The target is an anti-sigma factor antagonist from Streptomyces, possibly a single domain of it.

Target sequence: MNPPDARKDTATHTRQSPAPDDQQHAPHVDVRRTGTDRHLVTVRDALDLHTAHQLADALQPLLLTDGHSVLLDLSGVTFLDSTGLTCLIAAYRTARTNGARLVLIAPSERVRHMLALTGVDQVLRSYPTPDSVPDWSAR

Starting nanobody, numbered sequentially along the chain: QVQLQESGGGLVQAGGSLRLSCAASGNISDSISLGWYRQAPGKEREFVAAIILGDITNYADSVKGRFTISRDNAKNTVYLQMNSLKPEDTAVYYCASDFGTYWGQGTQVTVSS

Structure prediction before any mutation:
């Protein structure tokens, strides 16, 4: 809504937008389609008890489709705990059950260490960039 | 929620074997991961072994080839078979589910030289 404070600004040529400081922050979880059967899902900040459900809700519909690839970009993740790890493995299970693929993109060194210590990296493969992920061809 | 209780710890000489058991109150076939961690005196708790999704096993490098994790769904129990034990394996061993979301109370393993 509304007026004076919220502002879509506007086809006017003036820059009188209420200076809102830019109140937009990137969402904690963002989903973009990047190909016919390919989505990029981006997560930021913490993946923990308070946020894991948002990621799970975003991933589930994408992972129900045979042949679909979901690239989970972890480059913005600064904290990952047992609830977050559980969320990632639950998503992998959904993908495996439905013939979809889930891969991780750009986890930080600290996150990669956690994935290795817990064995999650035996299950979920990581790539440094979306472009480095092979096309789905296993069928 | 899941309640976990370890048993099977004790005193054993170096080179010997022990089998730890972890009885769960919830159905372990639904757990995302089941695993073992350990904590030696004065050290941080460290990962030992886990089963992920019931079929993918992972081990810490320090125990590979000597320890084997397994489970018995009918008994709702996960096991850690520990062979070729070393004094460095002395620790309290904890069963954990879902990467440490739920923990047992721990069982002491002491390996004497």
């Amino acid at each position: 809504m509304n007026p004076p404070d919220a502002r879509k600004d506007t086809a006017t040529h003036t820059r009188q937008s209420p200076a809102p400081d830019d109140q937009q922050h990137a969402p904690h979880v963002d989903v973009r389609r990047t190909g016919t059967d390919r989505h990029l899902v981006t997560v930021r900040d913490a993946l923990d008890l308070h946020t894991a459900h948002q990621l799970a809700d975003a991933l589930q519909p994408l992972l129900l489709t045979d042949g679909h690839s979901v690239l989970l970009d972890l480059s913005g993740v600064t904290f990952l705990d047992s609830t977050g790890l559980t969320c990632l493995i639950a998503a992998y299970r959904t993908a495996r059950t439905n013939g979809a693929r889930l891969v991780l993109i750009a986890p930080s060194e600290r996150v990669r260490h956690m994935l290795a210590l817990t064995g999650v990296d035996q299950v979920l493969r990581s790539y440094p960039t979306p472009d480095s992920v092979p096309d789905w061809s296993a069928r | 929620q899941v309640q976990l209780q370890e048993s099977g710890g004790g005193l054993v000489q170096a080179g010997g074997s022990l089998r730890l058991s972890c009885a769960a109150s919830g159905n372990i076939s639904d757990s995302i991961s089941l695993g073992w961690y350990r904590q030696a005196p004065g050290k941080e708790r460290e990962f030992v072994a886990a089963i992920i999704l019931g079929d993918i096993t992972n081990y810490a490098d320090s125990v590979k080839g000597r320890f084997t994790i397994s489970r018995d769904n009918a008994k709702n129990t996960v096991y850690l078979q520990m062979n070729s034990l070393k004094p460095e394996d002395t620790a309290v061993y904890y069963c954990a589910s879902d990467f440490g979301t739920y923990w047992g109370q721990g069982t002491q393993v002491t390996v004497s030289s």

All structures and effects on binding described here were computed, and none has been tested by experiment.

## Thr57Leu and Asn58Ser

Both substitutions lay in the binder's CDR2, where Thr57 had no stable contact and Asn58 rested against the target's Gly119 and Gln122. Computed binding went up, and this variant became the reference.

Ser58 hydrogen-bonded to the backbone of Gly119, in a target loop, while Leu57 only grazed Val123. The binder's Tyr37 and Leu53 gained hydrogen bonds to the target's Leu117 and Arg93, respectively, although Ile32 lost some packing. A short hydroxyl side chain may suit the close approach to Gly119, but neither substitution was tested alone.

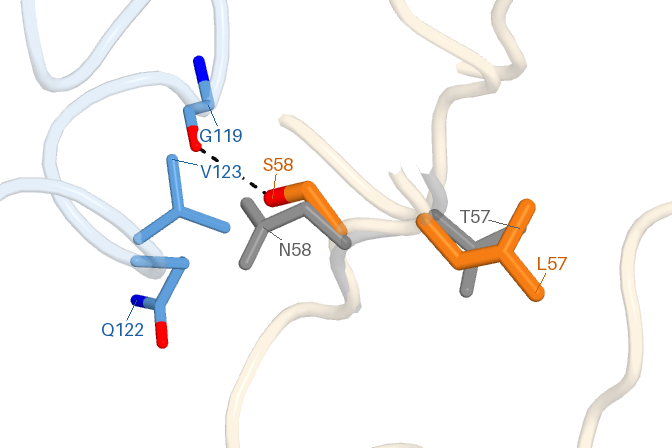
Asn58Ser and Thr57Leu near target Gly119, Gln122 and Val123, with the old binder overlaid on the new pose, old side chains gray, new ones orange and target residues blue. Here and below, any dashes link polar atoms that lie close in one sampled model; the text counts only contacts that most of the models share.

## Phe99His

In the reference, Phe99 of the binder's CDR3 lay against the target's Leu85 and Thr118. With histidine there, computed binding went down.

His99 kept Leu85 and exchanged Thr118 for Ile89, while the hydrogen bonds from the binder's Tyr37 and Leu53 disappeared. The smaller, more polar ring was probably a poorer match for this largely hydrophobic surface.

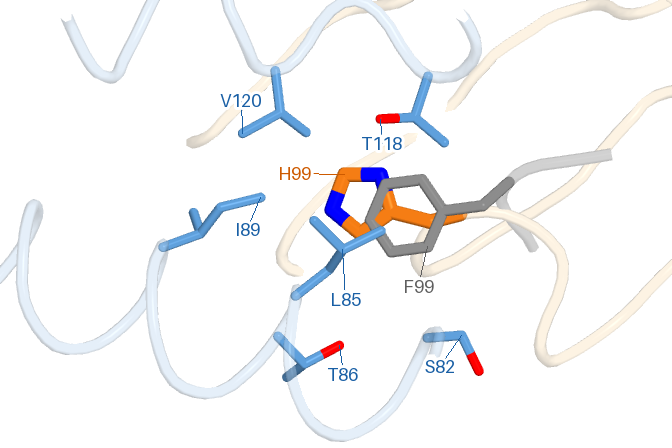
Phe99His among target Ser82, Leu85, Thr86, Ile89, Thr118 and Val120.

## Ile52Val, Ser58Gln and Phe99Asn

These binder substitutions replaced Ile52, which touched the target's Ile89; Ser58, which bonded to Gly119; and Phe99, which met Leu85 and Thr118. Computed binding fell sharply.

The variant could not be placed reliably on the target. Shrinking two hydrophobic side chains and lengthening the one beside Gly119 could each have contributed.

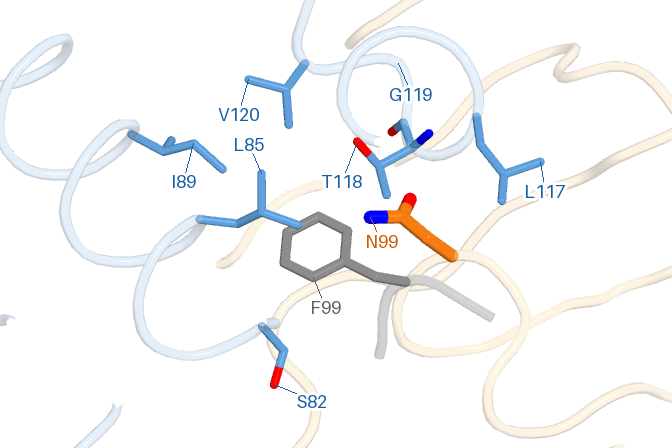
Phe99Asn overlaid on the earlier pose, near target Leu85, Ile89, Thr118 and Val120.

## Ile32Leu, Ile52Leu and Thr101Glu

The binder's Ile32, in CDR1, brushed the target's Thr86, Ile52 contacted Ile89, and Thr101 in CDR3 had no consistent partner. Together the substitutions raised computed binding, and all three were carried into the new reference.

Leu32 made no lasting contact, Leu52 stayed on Ile89, and Glu101 lay against the target's Ser82 and hydrogen-bonded to it. The binder's Phe99 also reached Val120, and its Lys64 no longer sat near the target's like-charged Arg125. Any of these differences might have helped.

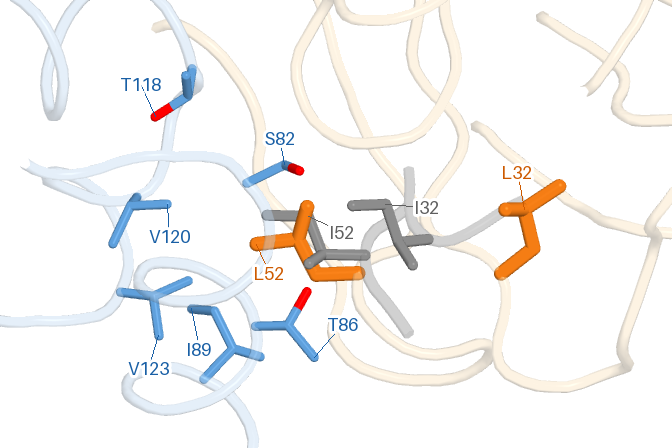
Ile52Leu and Ile32Leu with target Thr86, Ile89, Val120 and Val123.

## Leu52Ile and Glu101Ala

This variant restored isoleucine at binder position 52, where leucine touched the target's Ile89, and removed the glutamate bonded to Ser82. The result was a large drop in computed binding.

Ile52 still met Ile89, but Ala101 reached nothing. The binder's Phe99 lost Ser82 and Val120, and its Ile56 lost Arg93. Either the missing hydrogen bond or the different branching at position 52 may have loosened the surrounding fit.

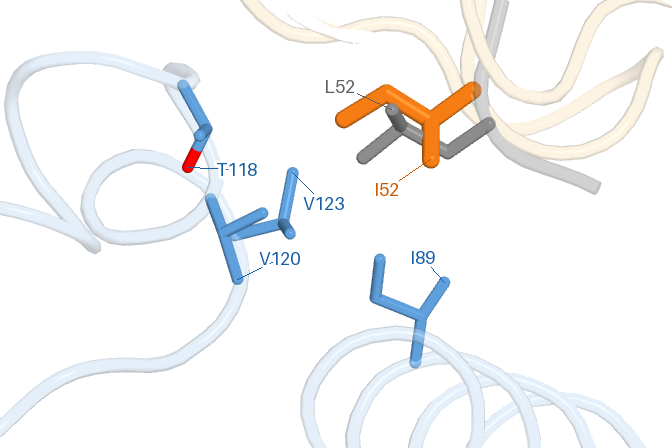
Leu52Ile beside target Ile89, Thr118, Val120 and Val123.

## Ile56Arg

Ile56, in the binder's CDR2, nestled against the target's Tyr92, Arg93 and Val123. Computed binding went down steeply with arginine in its place.

The binder shifted, and its Leu52 and Leu53 both left Ile89. Arg56 hydrogen-bonded to the backbone of the target's Gln122 but came close to Arg125. The substitution probably cost useful nonpolar packing while bringing positive charge to an already positive area.

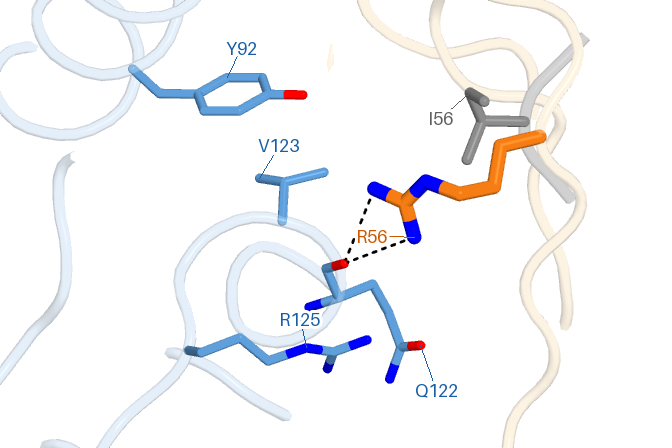
Ile56Arg near target Tyr92, Gln122, Val123 and Arg125, with the old binder overlaid on the new pose.

## Asp55Glu, Ile56Leu and Phe99Asn

The binder's Asp55 formed a salt bridge with the target's Arg93, next to Ile56 on Tyr92, Arg93 and Val123. Phe99 by now covered Ser82, Leu85, Thr86, Thr118 and Val120. Replacing all three lowered computed binding greatly.

In a shifted pose, Glu55 preserved the salt bridge, but Leu56 only skimmed the target's Ile89 and Tyr92, and Asn99 scarcely reached Leu117. The charge pair apparently could not compensate for so much lost packing.

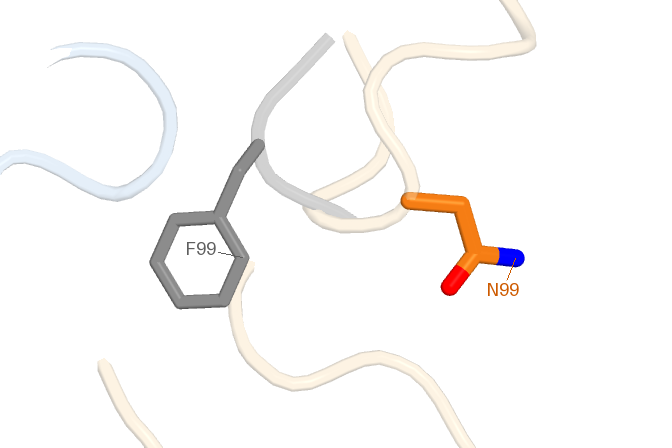
Phe99Asn with the old binder overlaid on the new pose and no target residue near enough to draw.

## Ser58Gln and Phe99Thr

Here the binder gave up the serine bonded to the target's Gly119 and the ring spanning the patch around Leu85 and Thr118. Computed binding ended far below the reference.

No dependable arrangement of the complex emerged. Threonine may have been too small to cover the patch, or glutamine too long for the space beside the loop.

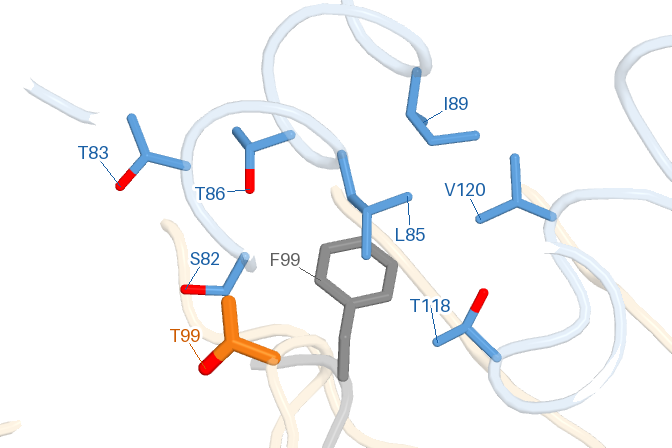
Phe99Thr overlaid on the earlier pose, near target Ser82, Leu85, Thr86, Thr118 and Val120.

## Phe99Asp

The binder's Phe99, with its contacts to the target's Ser82, Leu85, Thr86, Thr118 and Val120, was this time replaced alone. Aspartate brought computed binding down.

The pose moved, Asp99 retained only Thr118, and the binder's Glu101 lost its hydrogen bond to Ser82. A short, charged side chain likely offered too little nonpolar surface and was costly to shield from water.

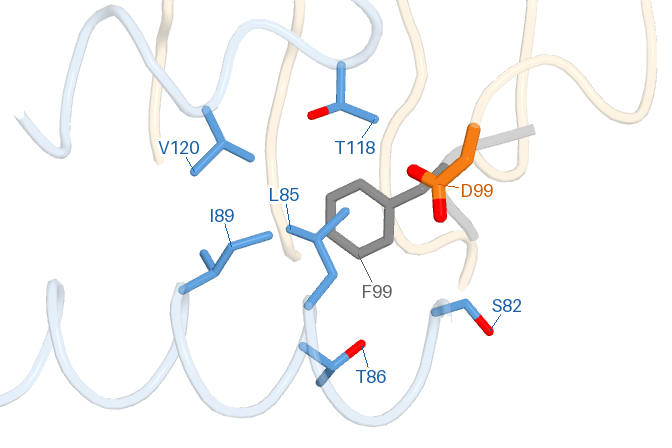
Phe99Asp among target Ser82, Leu85, Thr86, Ile89, Thr118 and Val120.

## Leu53Ala, Asp98Tyr and Phe99Arg

The binder's Leu53 lay along the target helix carrying Thr86, Ile89, Ala90 and Arg93, with a backbone hydrogen bond to Arg93. Asp98 just reached Ser82, and Phe99 occupied the patch around Leu85. Computed binding suffered a large fall.

The model gave no trustworthy placement. Removing two broad hydrophobic contacts at once is a plausible cause, though the tyrosine's part is unknown.

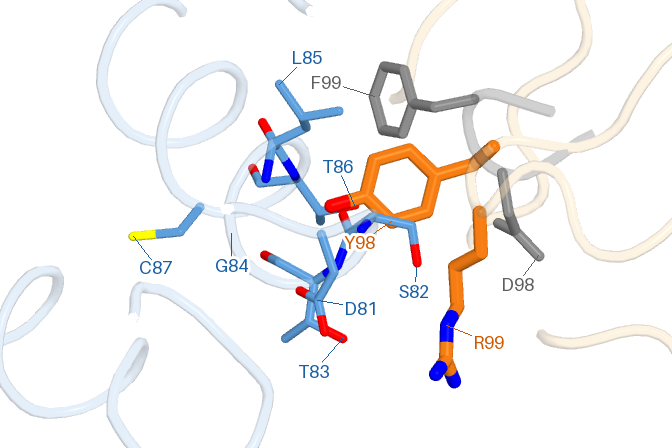
Phe99Arg and Asp98Tyr overlaid on the earlier pose, near target Asp81, Ser82, Leu85 and Thr86.

## Phe99Leu and Glu101Met

Aliphatic side chains replaced the binder's Phe99, on the target's Leu85 patch, and Glu101, bonded to Ser82. Computed binding declined.

Leu99 held on to Ser82, Leu85 and Thr118 but not Thr86 or Val120, and Met101 found no regular partner. Leucine may lack the ring's breadth, although the lost hydrogen bond could also account for the result.

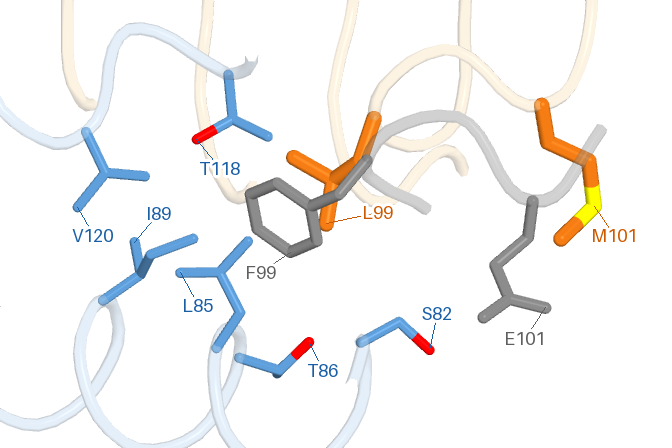
Phe99Leu and Glu101Met with target Ser82, Leu85, Thr86, Thr118 and Val120.

## Gly100Pro

Gly100, in the binder's CDR3, had no persistent contact with the target. Proline sent computed binding up, and the variant became the reference.

Pro100 settled against the target's Leu117, as did the binder's Tyr37. Leu52 picked up Val120, while Phe99 traded Val120 for Ile89. Proline probably supplied nonpolar surface and may also have stiffened the loop. The gain came despite the loss of Glu101's hydrogen bond to Ser82, suggesting that this bond was dispensable here.

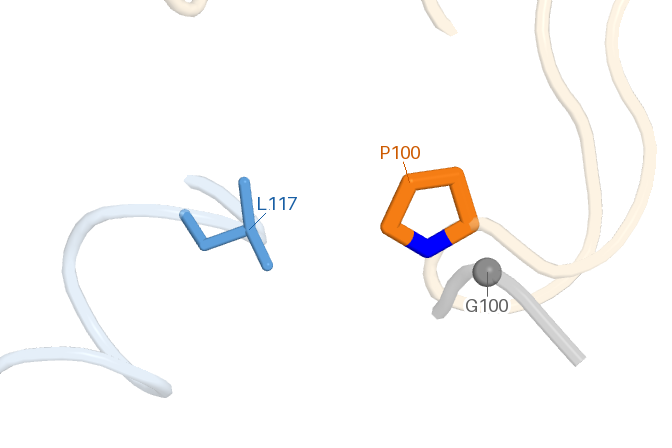
Gly100Pro beside target Leu117.

## Asp55Ser, Ile56Leu and Ser58Tyr

Three CDR2 residues of the binder changed: Asp55, paired with the target's Arg93; Ile56, against Tyr92, Arg93 and Val123; and Ser58, bonded to Gly119. Computed binding dropped a long way.

The binder's position was left uncertain. Serine could not form the salt bridge and tyrosine may have crowded the target loop, but the three effects could not be separated.

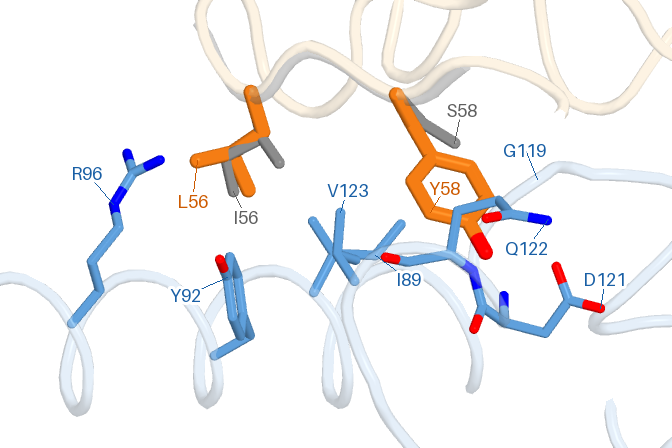
Ile56Leu and Ser58Tyr overlaid on the earlier pose, near target Tyr92, Gly119, Gln122 and Val123.

## Tyr59His

Tyr59, in the binder's CDR2, made only glancing contact with the target's Gln122. Computed binding was essentially unchanged, and the reference kept its tyrosine.

His59 touched Gln122 just as lightly, so this peripheral position seemed to contribute little with either ring.

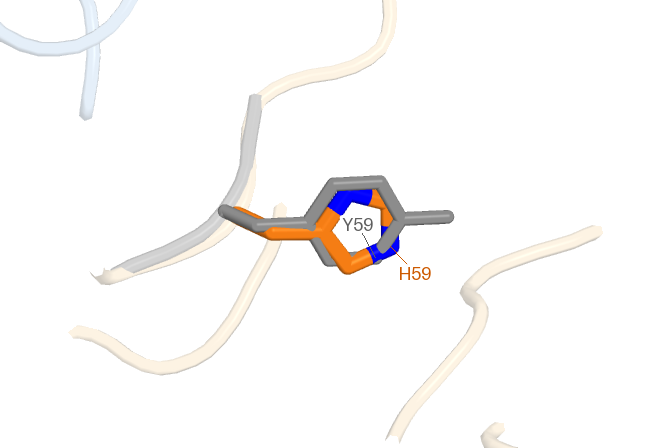
Tyr59His with the old binder overlaid on the new pose and no target residue within drawing range.

## Leu32Ser, Leu52Phe and Ile56Asp

The binder's Leu32 grazed the target's Thr86, Leu52 sat on Ile89 and Val120, and Ile56 met Tyr92, Arg93 and Val123. This combination drove computed binding down sharply.

Ser32 had no stable contact, but Phe52 added Gly119 and Val123, and Asp56 formed salt bridges with the target's Arg93 and Arg96. Meanwhile the binder's Asp55 lost its own salt bridge, Tyr37 its packing against Leu117, and Leu53 its contact with Thr86. The new contacts do not explain the size of the fall, though they may have displaced better ones.

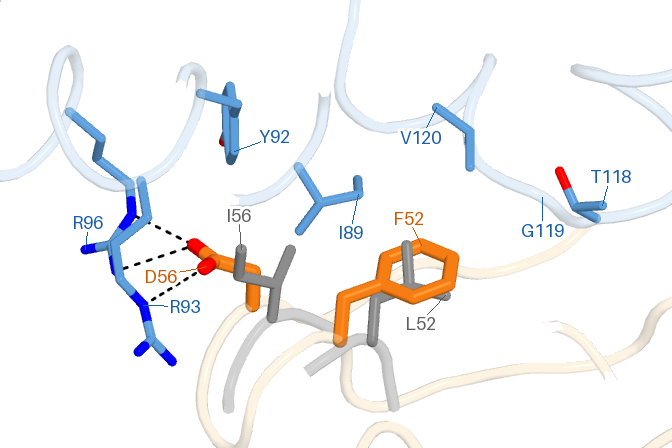
Leu52Phe and Ile56Asp with target Ile89, Tyr92, Arg93, Arg96 and Val120.

## Leu32Asp, Pro100Gly and Glu101Asp

In the reference, the binder's Leu32 lightly touched the target's Thr86, Pro100 leaned on Leu117, and Glu101 had no steady partner. Computed binding went down with these substitutions.

Asp101 hydrogen-bonded to the target's Ser82, while Asp32 and Gly100 made no lasting contact. The packing gained with proline was undone, which makes its removal the likeliest cause, although the aspartates may have contributed.

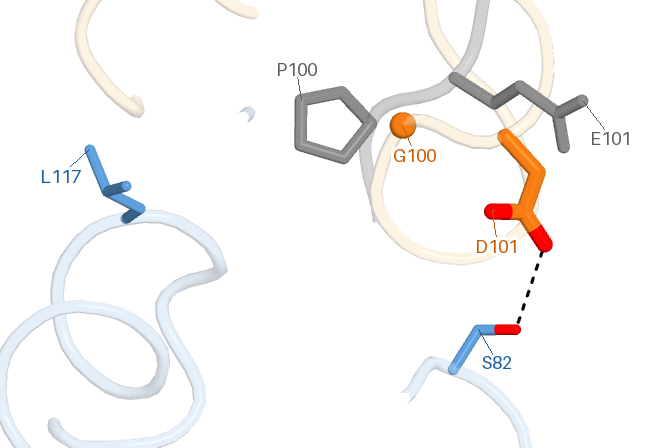
Glu101Asp and Pro100Gly near target Ser82 and Leu117.

## Ser58Phe

The binder's Ser58, hydrogen-bonded to the backbone of the target's Gly119, was replaced on its own. The loss of computed binding was large.

No convincing complex was predicted. Phenylalanine cannot make that side-chain hydrogen bond and was probably too bulky so near the target's backbone, in keeping with the variants carrying glutamine or tyrosine here.

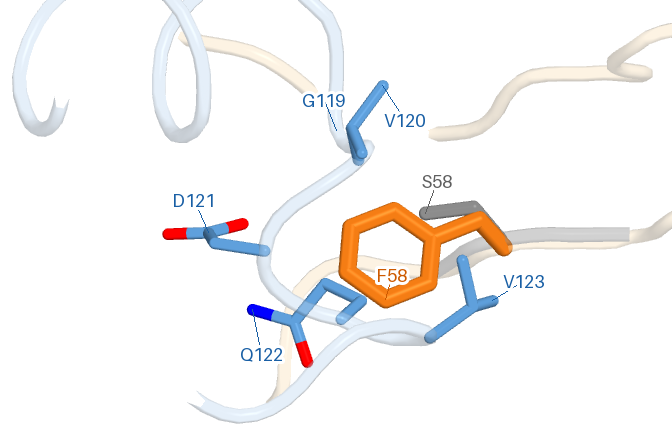
Ser58Phe overlaid on the earlier pose, near target Gly119, Val120, Gln122 and Val123.

## Ile56Leu, Ser58Asn and Tyr59Phe

These substitutions altered the binder's Ile56, against the target's Tyr92, Arg93 and Val123; Ser58, at Gly119; and Tyr59, skimming Gln122. Computed binding fell steeply.

The predicted placement was unreliable. Asparagine at 58 had allowed a defined complex in the starting nanobody, so size alone is an incomplete explanation. Leucine at 56 may have contributed, since every variant carrying it fared much worse, though it was never tried alone.

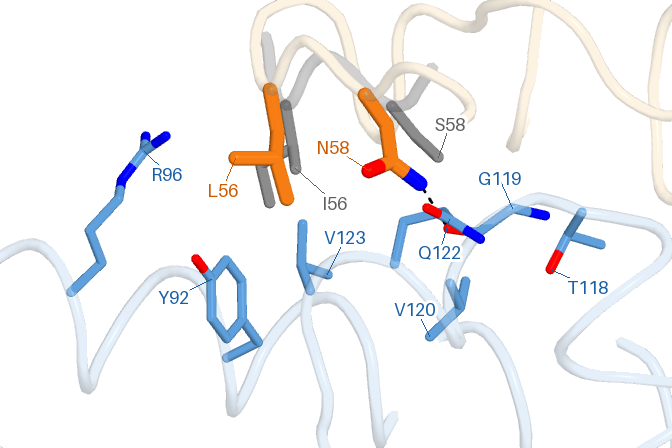
Ile56Leu and Ser58Asn with target Tyr92, Gly119, Gln122 and Val123.

## What the predictions favor

The best design was the Gly100Pro variant, which also carried Ile32Leu, Ile52Leu, Thr57Leu, Asn58Ser and Thr101Glu. Its computed binding was far above that of the starting nanobody, and its interface was modeled with confidence.

Final sequence: QVQLQESGGGLVQAGGSLRLSCAASGNISDSLSLGWYRQAPGKEREFVAAILLGDILSYADSVKGRFTISRDNAKNTVYLQMNSLKPEDTAVYYCASDFPEYWGQGTQVTVSS

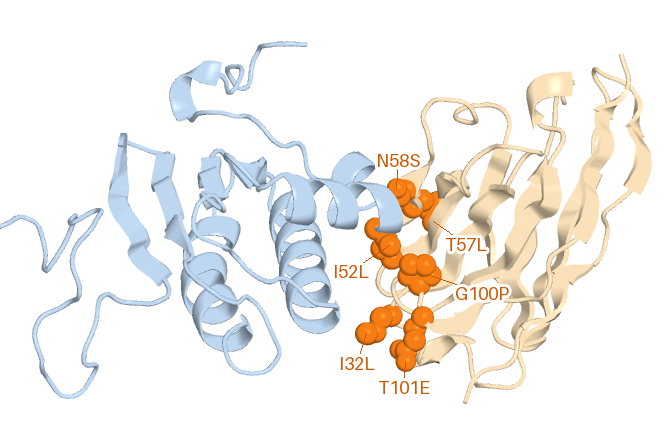
The final complex, with the target pale blue, the binder pale orange and side chains that differ from the start as orange spheres.

The predictions favored well-fitted nonpolar cover over the target's helices. In CDR3, that meant phenylalanine at binder position 99, over the target's Ser82, Leu85, Ile89 and Thr118, and proline at 100 against Leu117. In CDR2, it meant aliphatic side chains: Leu52 on the target's Ile89 and Val120, Leu53 along Thr86, Ile89 and Ala90, and Ile56 against Tyr92, Arg93 and Val123.

The favored polar contacts were a small hydroxyl at binder position 58 for the Gly119 backbone, and an acid at 55 for Arg93, though position 55 was never varied alone. The binder's framework also took part, with Tyr37 at the target's Leu117, Phe47 on Thr118 and Gly119, and Lys64 bonded to Gln122. Binder positions 32, 57, 59 and 101 made little lasting contact in the final model.

The predictions argued against smaller or polar replacements for the binder's Phe99, bulk at 58, and arginine at 56. Extra hydrogen bonds or salt bridges did not rescue computed binding in variants that gave up established hydrophobic packing.